# Mutating an antibody Fv against a Macrococcus glutaredoxin family protein

The target, a glutaredoxin family protein from Macrococcus: MTNKLPILFTTKSCTQCQALKAQLALNNIEVEIVDAEEHPIKAAEYEVGFKVPHLVAENGDRFIGGGEGMRYISEKLGGKR

The starting Fv, numbered sequentially along each chain: VH: QVQLVQSGAEVKKPGSSVKVSCKASGGTFDYYTISWVRQAPGQGLEWMGWIFPLYDLTNYAQKFQGRVIITADESSNTAYMELNSLKSEDTAVYYCAKNDFYESSYYDDDDLYALLIWGQGTMVTVSS VL: DIVLTQTPLSLPVSLGDQASISCRSSQSLVTEDGLTFLHWYLQKPGQSPKLLIYKVSNRASGVPDRFSGSGSGTDFTLKISRVEAEDLGVYFCSQDLGLPPVTFGAGTKLELK

Predicted structure:
Amino acid sequence: MTNKLPILFTTKSCTQCQALKAQLALNNIEVEIVDAEEHPIKAAEYEVGFKVPHLVAENGDRFIGGGEGMRYISEKLGGKR
Amino acid sequence: QVQLVQSGAEVKKPGSSVKVSCKASGGTFDYYTISWVRQAPGQGLEWMGWIFPLYDLTNYAQKFQGRVIITADESSNTAYMELNSLKSEDTAVYYCAKNDFYESSYYDDDDLYALLIWGQGTMVTVSS
Amino acid sequence: DIVLTQTPLSLPVSLGDQASISCRSSQSLVTEDGLTFLHWYLQKPGQSPKLLIYKVSNRASGVPDRFSGSGSGTDFTLKISRVEAEDLGVYFCSQDLGLPPVTFGAGTKLELK
Repeated sequence: MTNKLPILFTTKSCTQCQALKAQLALNNIEVEIVDAEEHPIKAAEYEVGFKVPHLVAENGDRFIGGGEGMRYISEKLGGKR
Repeated sequence: QVQLVQSGAEVKKPGSSVKVSCKASGGTFDYYTISWVRQAPGQGLEWMGWIFPLYDLTNYAQKFQGRVIITADESSNTAYMELNSLKSEDTAVYYCAKNDFYESSYYDDDDLYALLIWGQGTMVTVSS
Repeated sequence: DIVLTQTPLSLPVSLGDQASISCRSSQSLVTEDGLTFLHWYLQKPGQSPKLLIYKVSNRASGVPDRFSGSGSGTDFTLKISRVEAEDLGVYFCSQDLGLPPVTFGAGTKLELK
């Protein structure tokens, strides 16, 4: 399933977004990163609202907030250690 | 408000293992991380790894990969660091340190991601 | 990996002096979003480290305003406008890019002449 990337919506002031981006990169999980303030039309199409970080997985599942973003990573790595 | 209380000092022989505990008290554990940092006598600080207990996510410094196991027990608000195959250079004070990780954020975010709350430290002496 | 180089490693002072401690990073600590996760800790003798300054210039709760942090990119500075006896100890800079891995500078010992 490499044909579609998950999409991570962020803003520049979002500390949890930066933390999540760093963790994704560390675990070699490729995502499309979209700044929701710079791309408001795309953010609206994905129904992001006011909540960042907002990850839309390959299958359309939504992971809203930094804690949910960490859940996405845990699932990609095969769950709990 | 939250306090981190660590287990007591230990004396170990080379080749053995040590397991240090870090109990959080005075608050609820929702979204947090626990890092383990050590300090050899007269030396600086060395980050060993971290755990995000809610989802059991761990990350280890490359130097310790394969020798360190960091775990947590949510029911007791306790994190653990186990260091295997001990050598004399592992003699150090071992600290746990906590940072809160928020559930969600809006455009305005003042979160601290520094290691805000530190345990009292646990001296581990490895003597041959 | 990011290396933080502190200078000086030892800083002898008299009480009342101004002190300045440098932390230089092997690469820029500014994230793509313009945030910088460079922090300063003070470890007094026999104590655990305590957070002093976070995100370059923000004082942690209870930290006196004689402490200030500044810098950008790769060069960061902690200043103490008037050193008091309670300020003696070892100062560490650290970086975490918003989450681990965390790295620390080697420390700067602020001590009396």

All structures and binding effects described here were computed, and none has been tested experimentally.

## VH W50F and Y102L

VH W50 rested against target Q23, and VH Y102 hydrogen-bonded to target Q16 through its backbone. With W50F and Y102L, predicted binding was essentially unchanged. The smaller F50 only grazed Q23, while L102 kept the backbone bond, which evidently needed no aromatic ring.

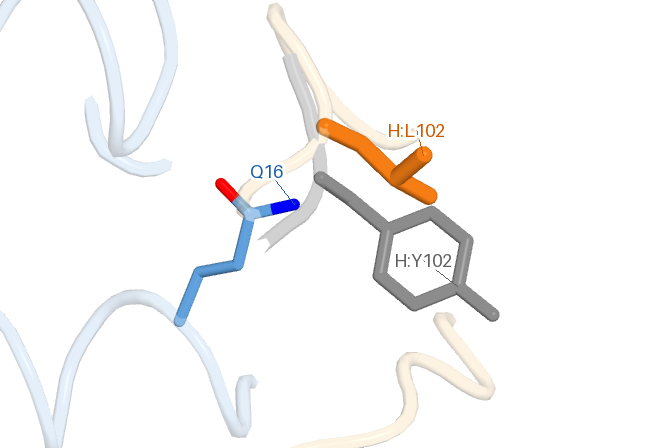
VH Y102L beside target Q16, with the old side chain gray, the new one orange and the target blue. These views use one predicted model apiece and draw its polar contacts as dashes; a bond that most other predictions lack is treated as absent in the text.

## VH Y55M and Y113K

VH Y55 lay against target M70, R71 and S74, its backbone bonding to S74; VH Y113 covered target T15, Q16 and A19. Introducing Y55M and Y113K weakened predicted binding. No reliable pose emerged, and neither mutation could be singled out.

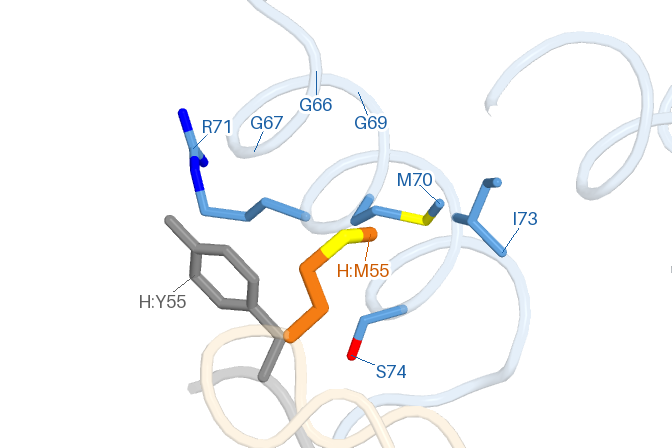
VH Y55M overlaid on the earlier pose, near target M70, R71 and S74.

## VH L54Y, D56A and L57F with VL L97P

VH L54 had no consistent contact, D56 touched target K80, and L57 met target M70, I73 and S74. VL L97 brushed target A22. Mutated to tyrosine, alanine, phenylalanine and proline, respectively, they gave a design that ranked worse. Its placement was too uncertain to reveal why.

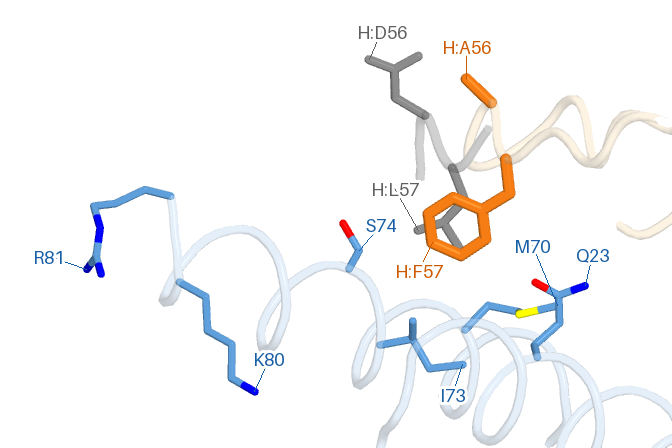
VH L57F and D56A near target M70, I73, S74 and K80.

## VL F37Y

VL F37 sat against target T15 and Q18. F37Y, which added only a hydroxyl, was predicted to weaken binding. The pose was unresolved, but a polar group may have been hard to accommodate in this spot.

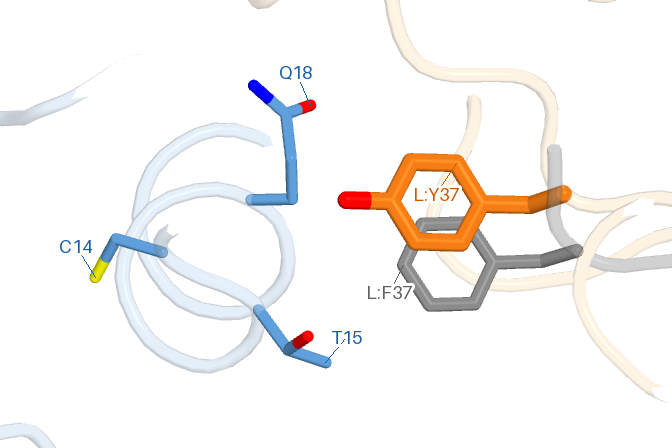
VL F37Y beside target T15 and Q18.

## VH Y113W

Y113W enlarged the VH ring covering target T15, Q16 and A19. The design ranked about level with the starting Fv. Tryptophan retained T15 and A19 but lost Q16, while VH N59 reached target L26, suggesting that extra bulk merely redistributed contacts.

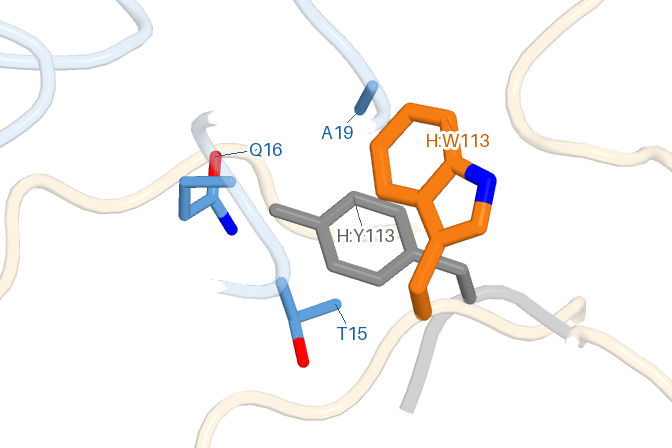
VH Y113W with target T15, Q16 and A19.

## VH Y55T and D111F

Y55T shortened the VH side chain at target M70, R71 and S74, and D111F replaced a VH aspartate touching target T15. Predicted binding hardly moved. Without a dependable pose, it was unclear whether both mutations were neutral or offset each other.

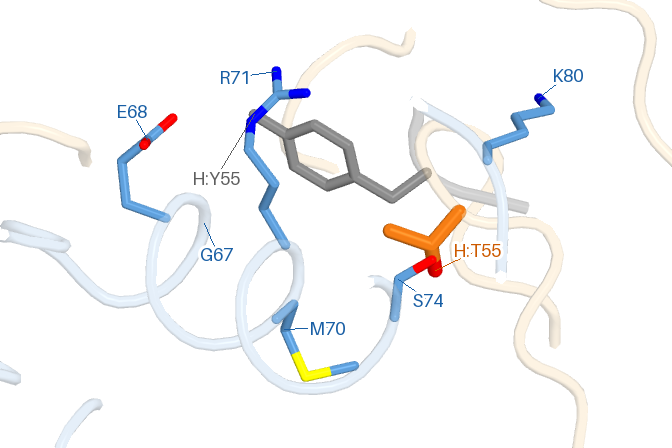
VH Y55T near target M70, R71 and S74.

## VH Y102S

Y102S removed the ring from the VH residue whose backbone bonded to target Q16. In silico, this design matched the starting Fv. Serine only skimmed target Q16, G66 and G67, while VL L99 gained target Q23. Together with the leucine variant, this suggested that the side chain mattered little.

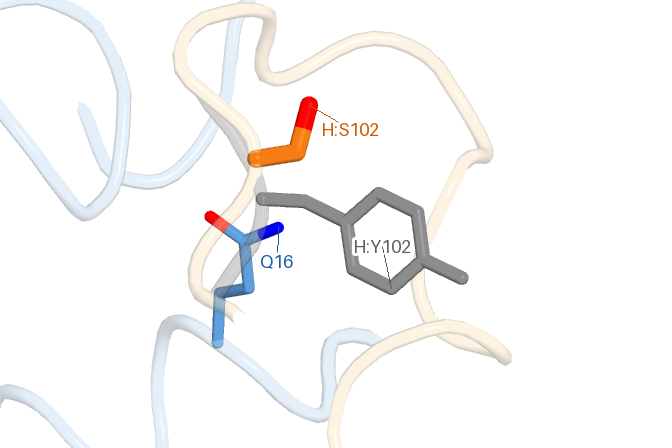
VH Y102S beside target Q16.

## VH W50F

On its own, W50F trimmed the VH ring resting on target Q23. The ranking stayed about the same. F50 scarcely reached Q23, VH L57 lost target S74, and VL L97 settled against target A22. The large tryptophan appeared dispensable.

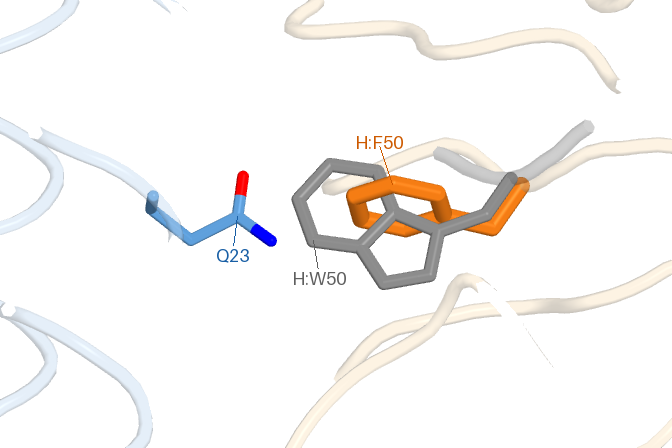
VH W50F beside target Q23.

## VH Y55Q

Y55Q put a flexible amide in place of the VH ring contacting target M70, R71 and S74. The design underperformed in silico, with no trustworthy pose. Lost ring packing may have mattered in these surroundings, although the neutral design containing threonine argued against a strict need for tyrosine.

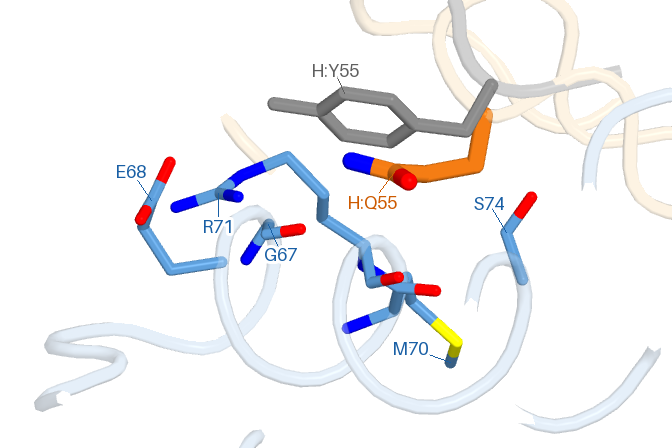
VH Y55Q superimposed on the earlier pose, near target G67, M70, R71 and S74.

## VH S104Y

VH S104, in CDR-H3, made only glancing contact with target Q16 and G65. With S104Y, predicted binding was stronger, and this became the best design so far. The tyrosine lay against target K51 and I64, probably supplying nonpolar surface that serine lacked; a ring can pack against lysine's hydrocarbon stem as well as isoleucine. VH Y107 also gained target A36 and V52, and VL T31 hydrogen-bonded to target Q18.

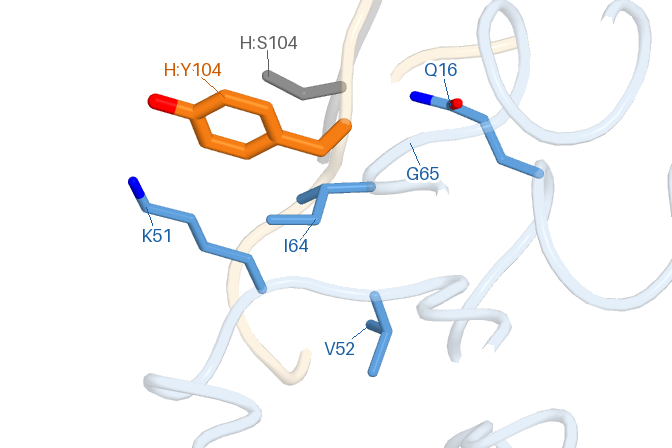
VH S104Y with target K51, V52 and I64.

## VH L112D with VL L35G, F37A and L97V

In the S104Y design, VH L112 touched target T15 and Q16. VL L35 met target Q18, F37 met T15 and Q18, and L97 met A22. Substituting aspartate, glycine, alanine and valine, respectively, produced a design that ranked worse. No convincing pose remained; stripping so much hydrophobic surface from one target helix was a plausible cause.

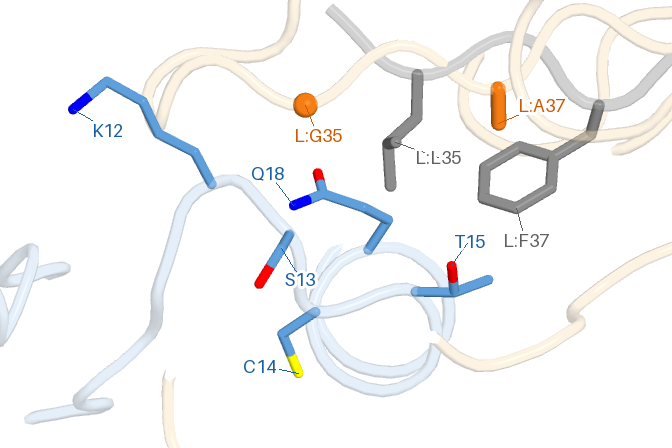
VL L35G and F37A near target S13, T15 and Q18.

## VH L54I, D56Q, L57I and S105G

VH L54 made no lasting contact, D56 grazed target K80, and L57 touched target M70 and S74. VH S105 hydrogen-bonded to target Q16 and paired backbones with target V52. Together, L54I, D56Q, L57I and S105G were predicted to weaken binding. Glycine might have loosened that pairing, but the uncertain pose and accompanying mutations left the cause open.

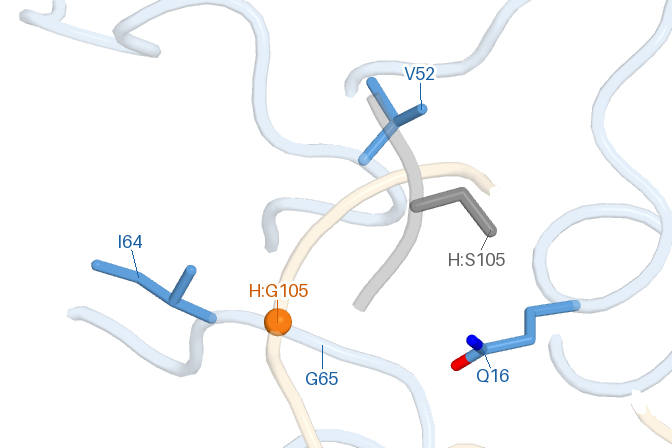
VH S105G overlaid on the earlier pose, near target Q16 and V52.

## VH E103K and S105N

VH E103 paired backbones with target G66, while VH S105 bonded to target Q16 and V52. The design carrying E103K and S105N outperformed the best design so far in silico and replaced it.

Both backbone pairings survived. K103 added a salt bridge to target E68, which glutamate would have tended to repel. N105 nestled against target C14 and Q16 and bonded to the Q16 backbone, although VH Y106 lost target K51. Either charge complementarity or asparagine's closer fit could have helped.

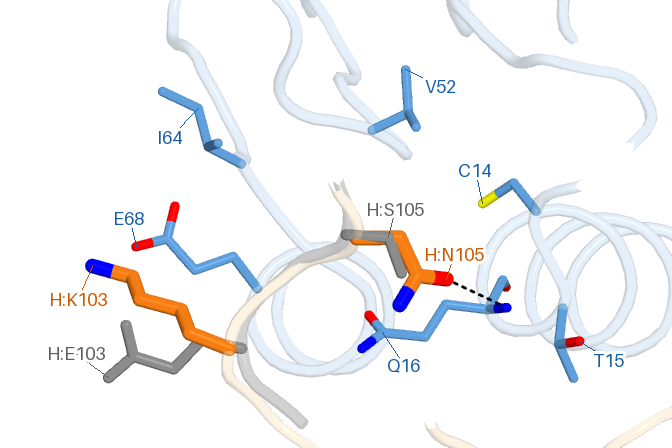
VH S105N and E103K with target C14, Q16, V52 and E68.

## VH W50N, Y55Q and N99H with VL L97V

At this stage, VH W50 touched target Q23 and M70, Y55 touched target M70 and R71, and N99 had no regular partner. VL L97 met target A22 and L26. Combining W50N, Y55Q, N99H and L97V strengthened predicted binding, and all were carried forward.

VH Q55 lay along target G67, M70 and R71, hydrogen-bonding to the G67 backbone and, through its own backbone, to S74. VH Y31 gained target Q16, G66 and M70. VH N50 and H99 made no persistent contact, VL V97 merely brushed target A19, and VH N105 lost its bond to the Q16 backbone. Since Y55Q alone had ranked worse, its value probably depended on the surrounding mutations, and none could take sole credit.

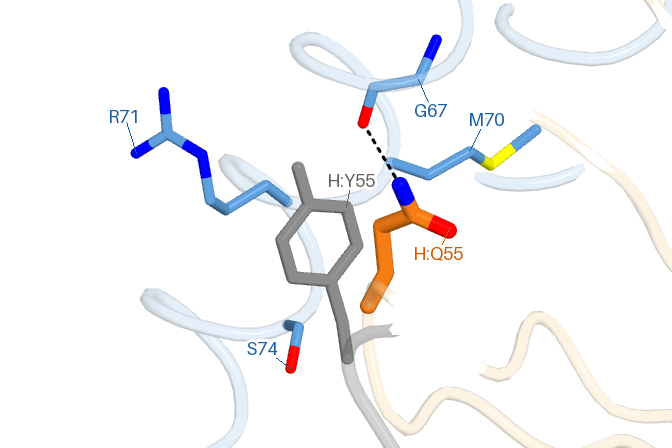
VH Y55Q with target G67, M70, R71 and S74.

## VH L115N with VL E32D

Neither VH L115 nor VL E32 consistently touched the target. With L115N and E32D, predicted binding was weaker. N115 remained out of contact and D32 just reached target K21. VL L99 gained target A19, but VH Y107 lost A36, VL L35 lost S13 and VL P100 lost L26, hinting at an indirect effect on loop positions.

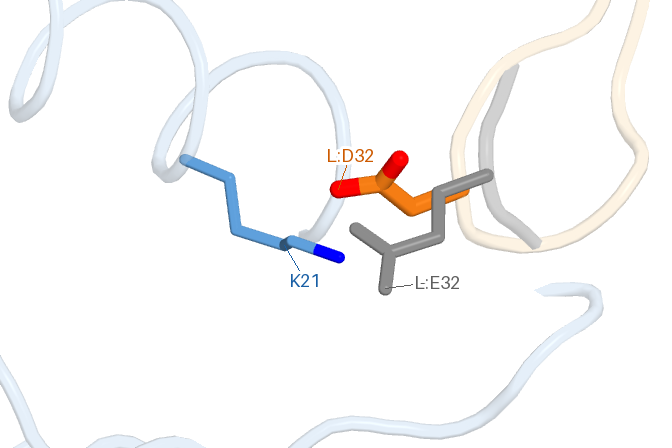
VL E32D near target K21.

## VH Y31W

VH Y31 fitted against target Q16, G66, G67 and M70. Enlarging it through Y31W gave a design that underperformed in silico. Tryptophan held none of those contacts, and VH Q55 and N105 lost packing against target G67 and C14, respectively. Despite new contacts elsewhere, with target R81 and T15, the larger ring seemed ill-suited to this glycine-rich surface.

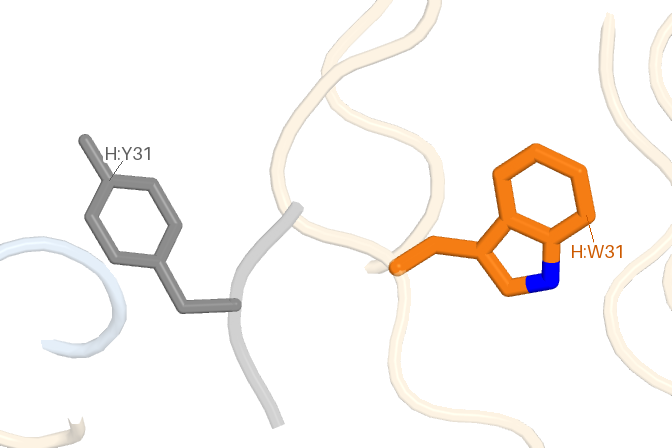
VH Y31W, with the old binder laid onto the new pose and no target residue close enough to draw.

## VH L57I, F101R and N105A with VL D33E

VH L57 contacted target Q23, M70 and I73; F101 touched target Q16; and N105 engaged target C14, Q16 and V52. VL D33 met target K12, hydrogen-bonded to Q18 and formed a salt bridge with K21. With L57I, F101R, N105A and D33E, the design ranked far worse. It could not be placed reliably, perhaps because several anchoring points changed at once.

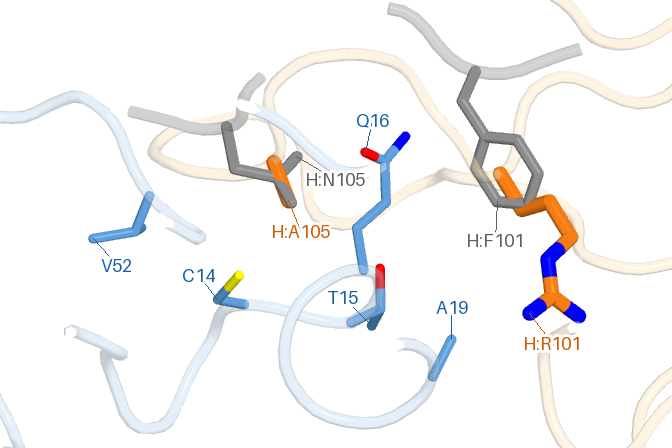
VH N105A and F101R near target C14, Q16 and V52.

## VL L29V

L29V shortened a VL residue with no sustained target contact. Predicted binding stayed much the same, so the mutation was not retained. Valine likewise stayed off the target, and the loss of contact between VH Y106 and target K51 apparently mattered little.

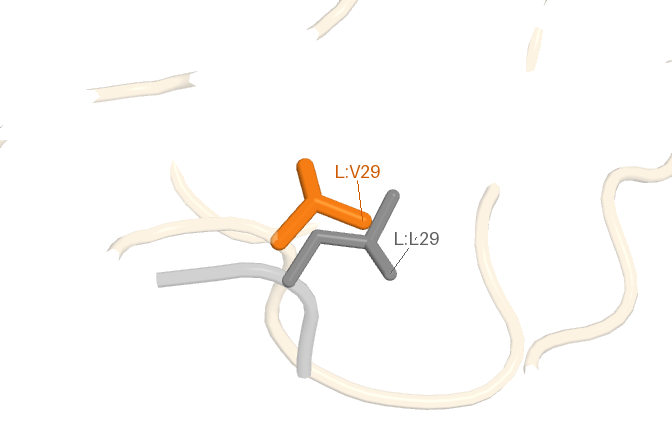
VL L29V, with no target residue near enough to show.

## The final design

The best design overall carried VH W50N, Y55Q, N99H, E103K, S104Y and S105N with VL L97V. It ranked far better than the starting Fv, and its predicted interface was moderately confident.

Its sequence: VH: QVQLVQSGAEVKKPGSSVKVSCKASGGTFDYYTISWVRQAPGQGLEWMGNIFPLQDLTNYAQKFQGRVIITADESSNTAYMELNSLKSEDTAVYYCAKHDFYKYNYYDDDDLYALLIWGQGTMVTVSS VL: DIVLTQTPLSLPVSLGDQASISCRSSQSLVTEDGLTFLHWYLQKPGQSPKLLIYKVSNRASGVPDRFSGSGSGTDFTLKISRVEAEDLGVYFCSQDVGLPPVTFGAGTKLELK

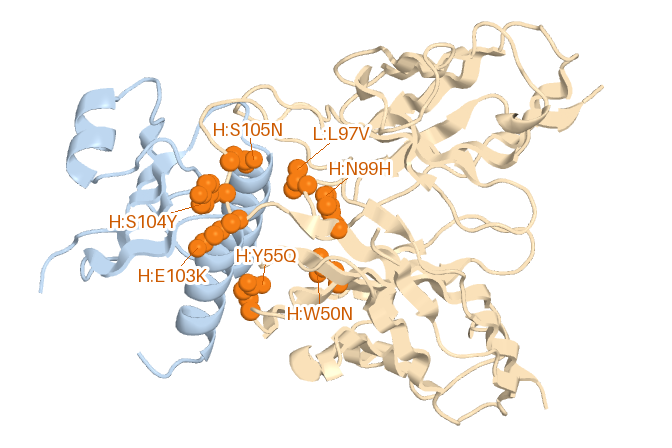
The final complex, with the target pale blue, the binder pale orange and mutated side chains as orange spheres.

## What the predictions favored

The predictions favored a CDR-H3 that paired backbones with target G66 and V52 through VH 103 and 105, with aromatic side chains at VH 104, 106 and 107 covering target F50, K51 and V52. Tyrosine at VH 104 was the only individually demonstrated gain. Lysine at 103 and asparagine at 105 were favored as a pair, although the E68 salt bridge was absent from the final model.

Around target G67 and M70, the models favored tyrosine at VH 31 and retained hydrophobic VH F52 and L57; glutamine suited VH 55 only alongside other mutations. Near target Q18, they retained nonpolar VL L35 and F37, with acidic VL D33 facing target K21.

The predictions argued against tryptophan at VH 31, tyrosine at VL 37 and, less specifically, combinations that stripped hydrophobic cover from target T15 and Q18 or shrank VH 105 to glycine or alanine.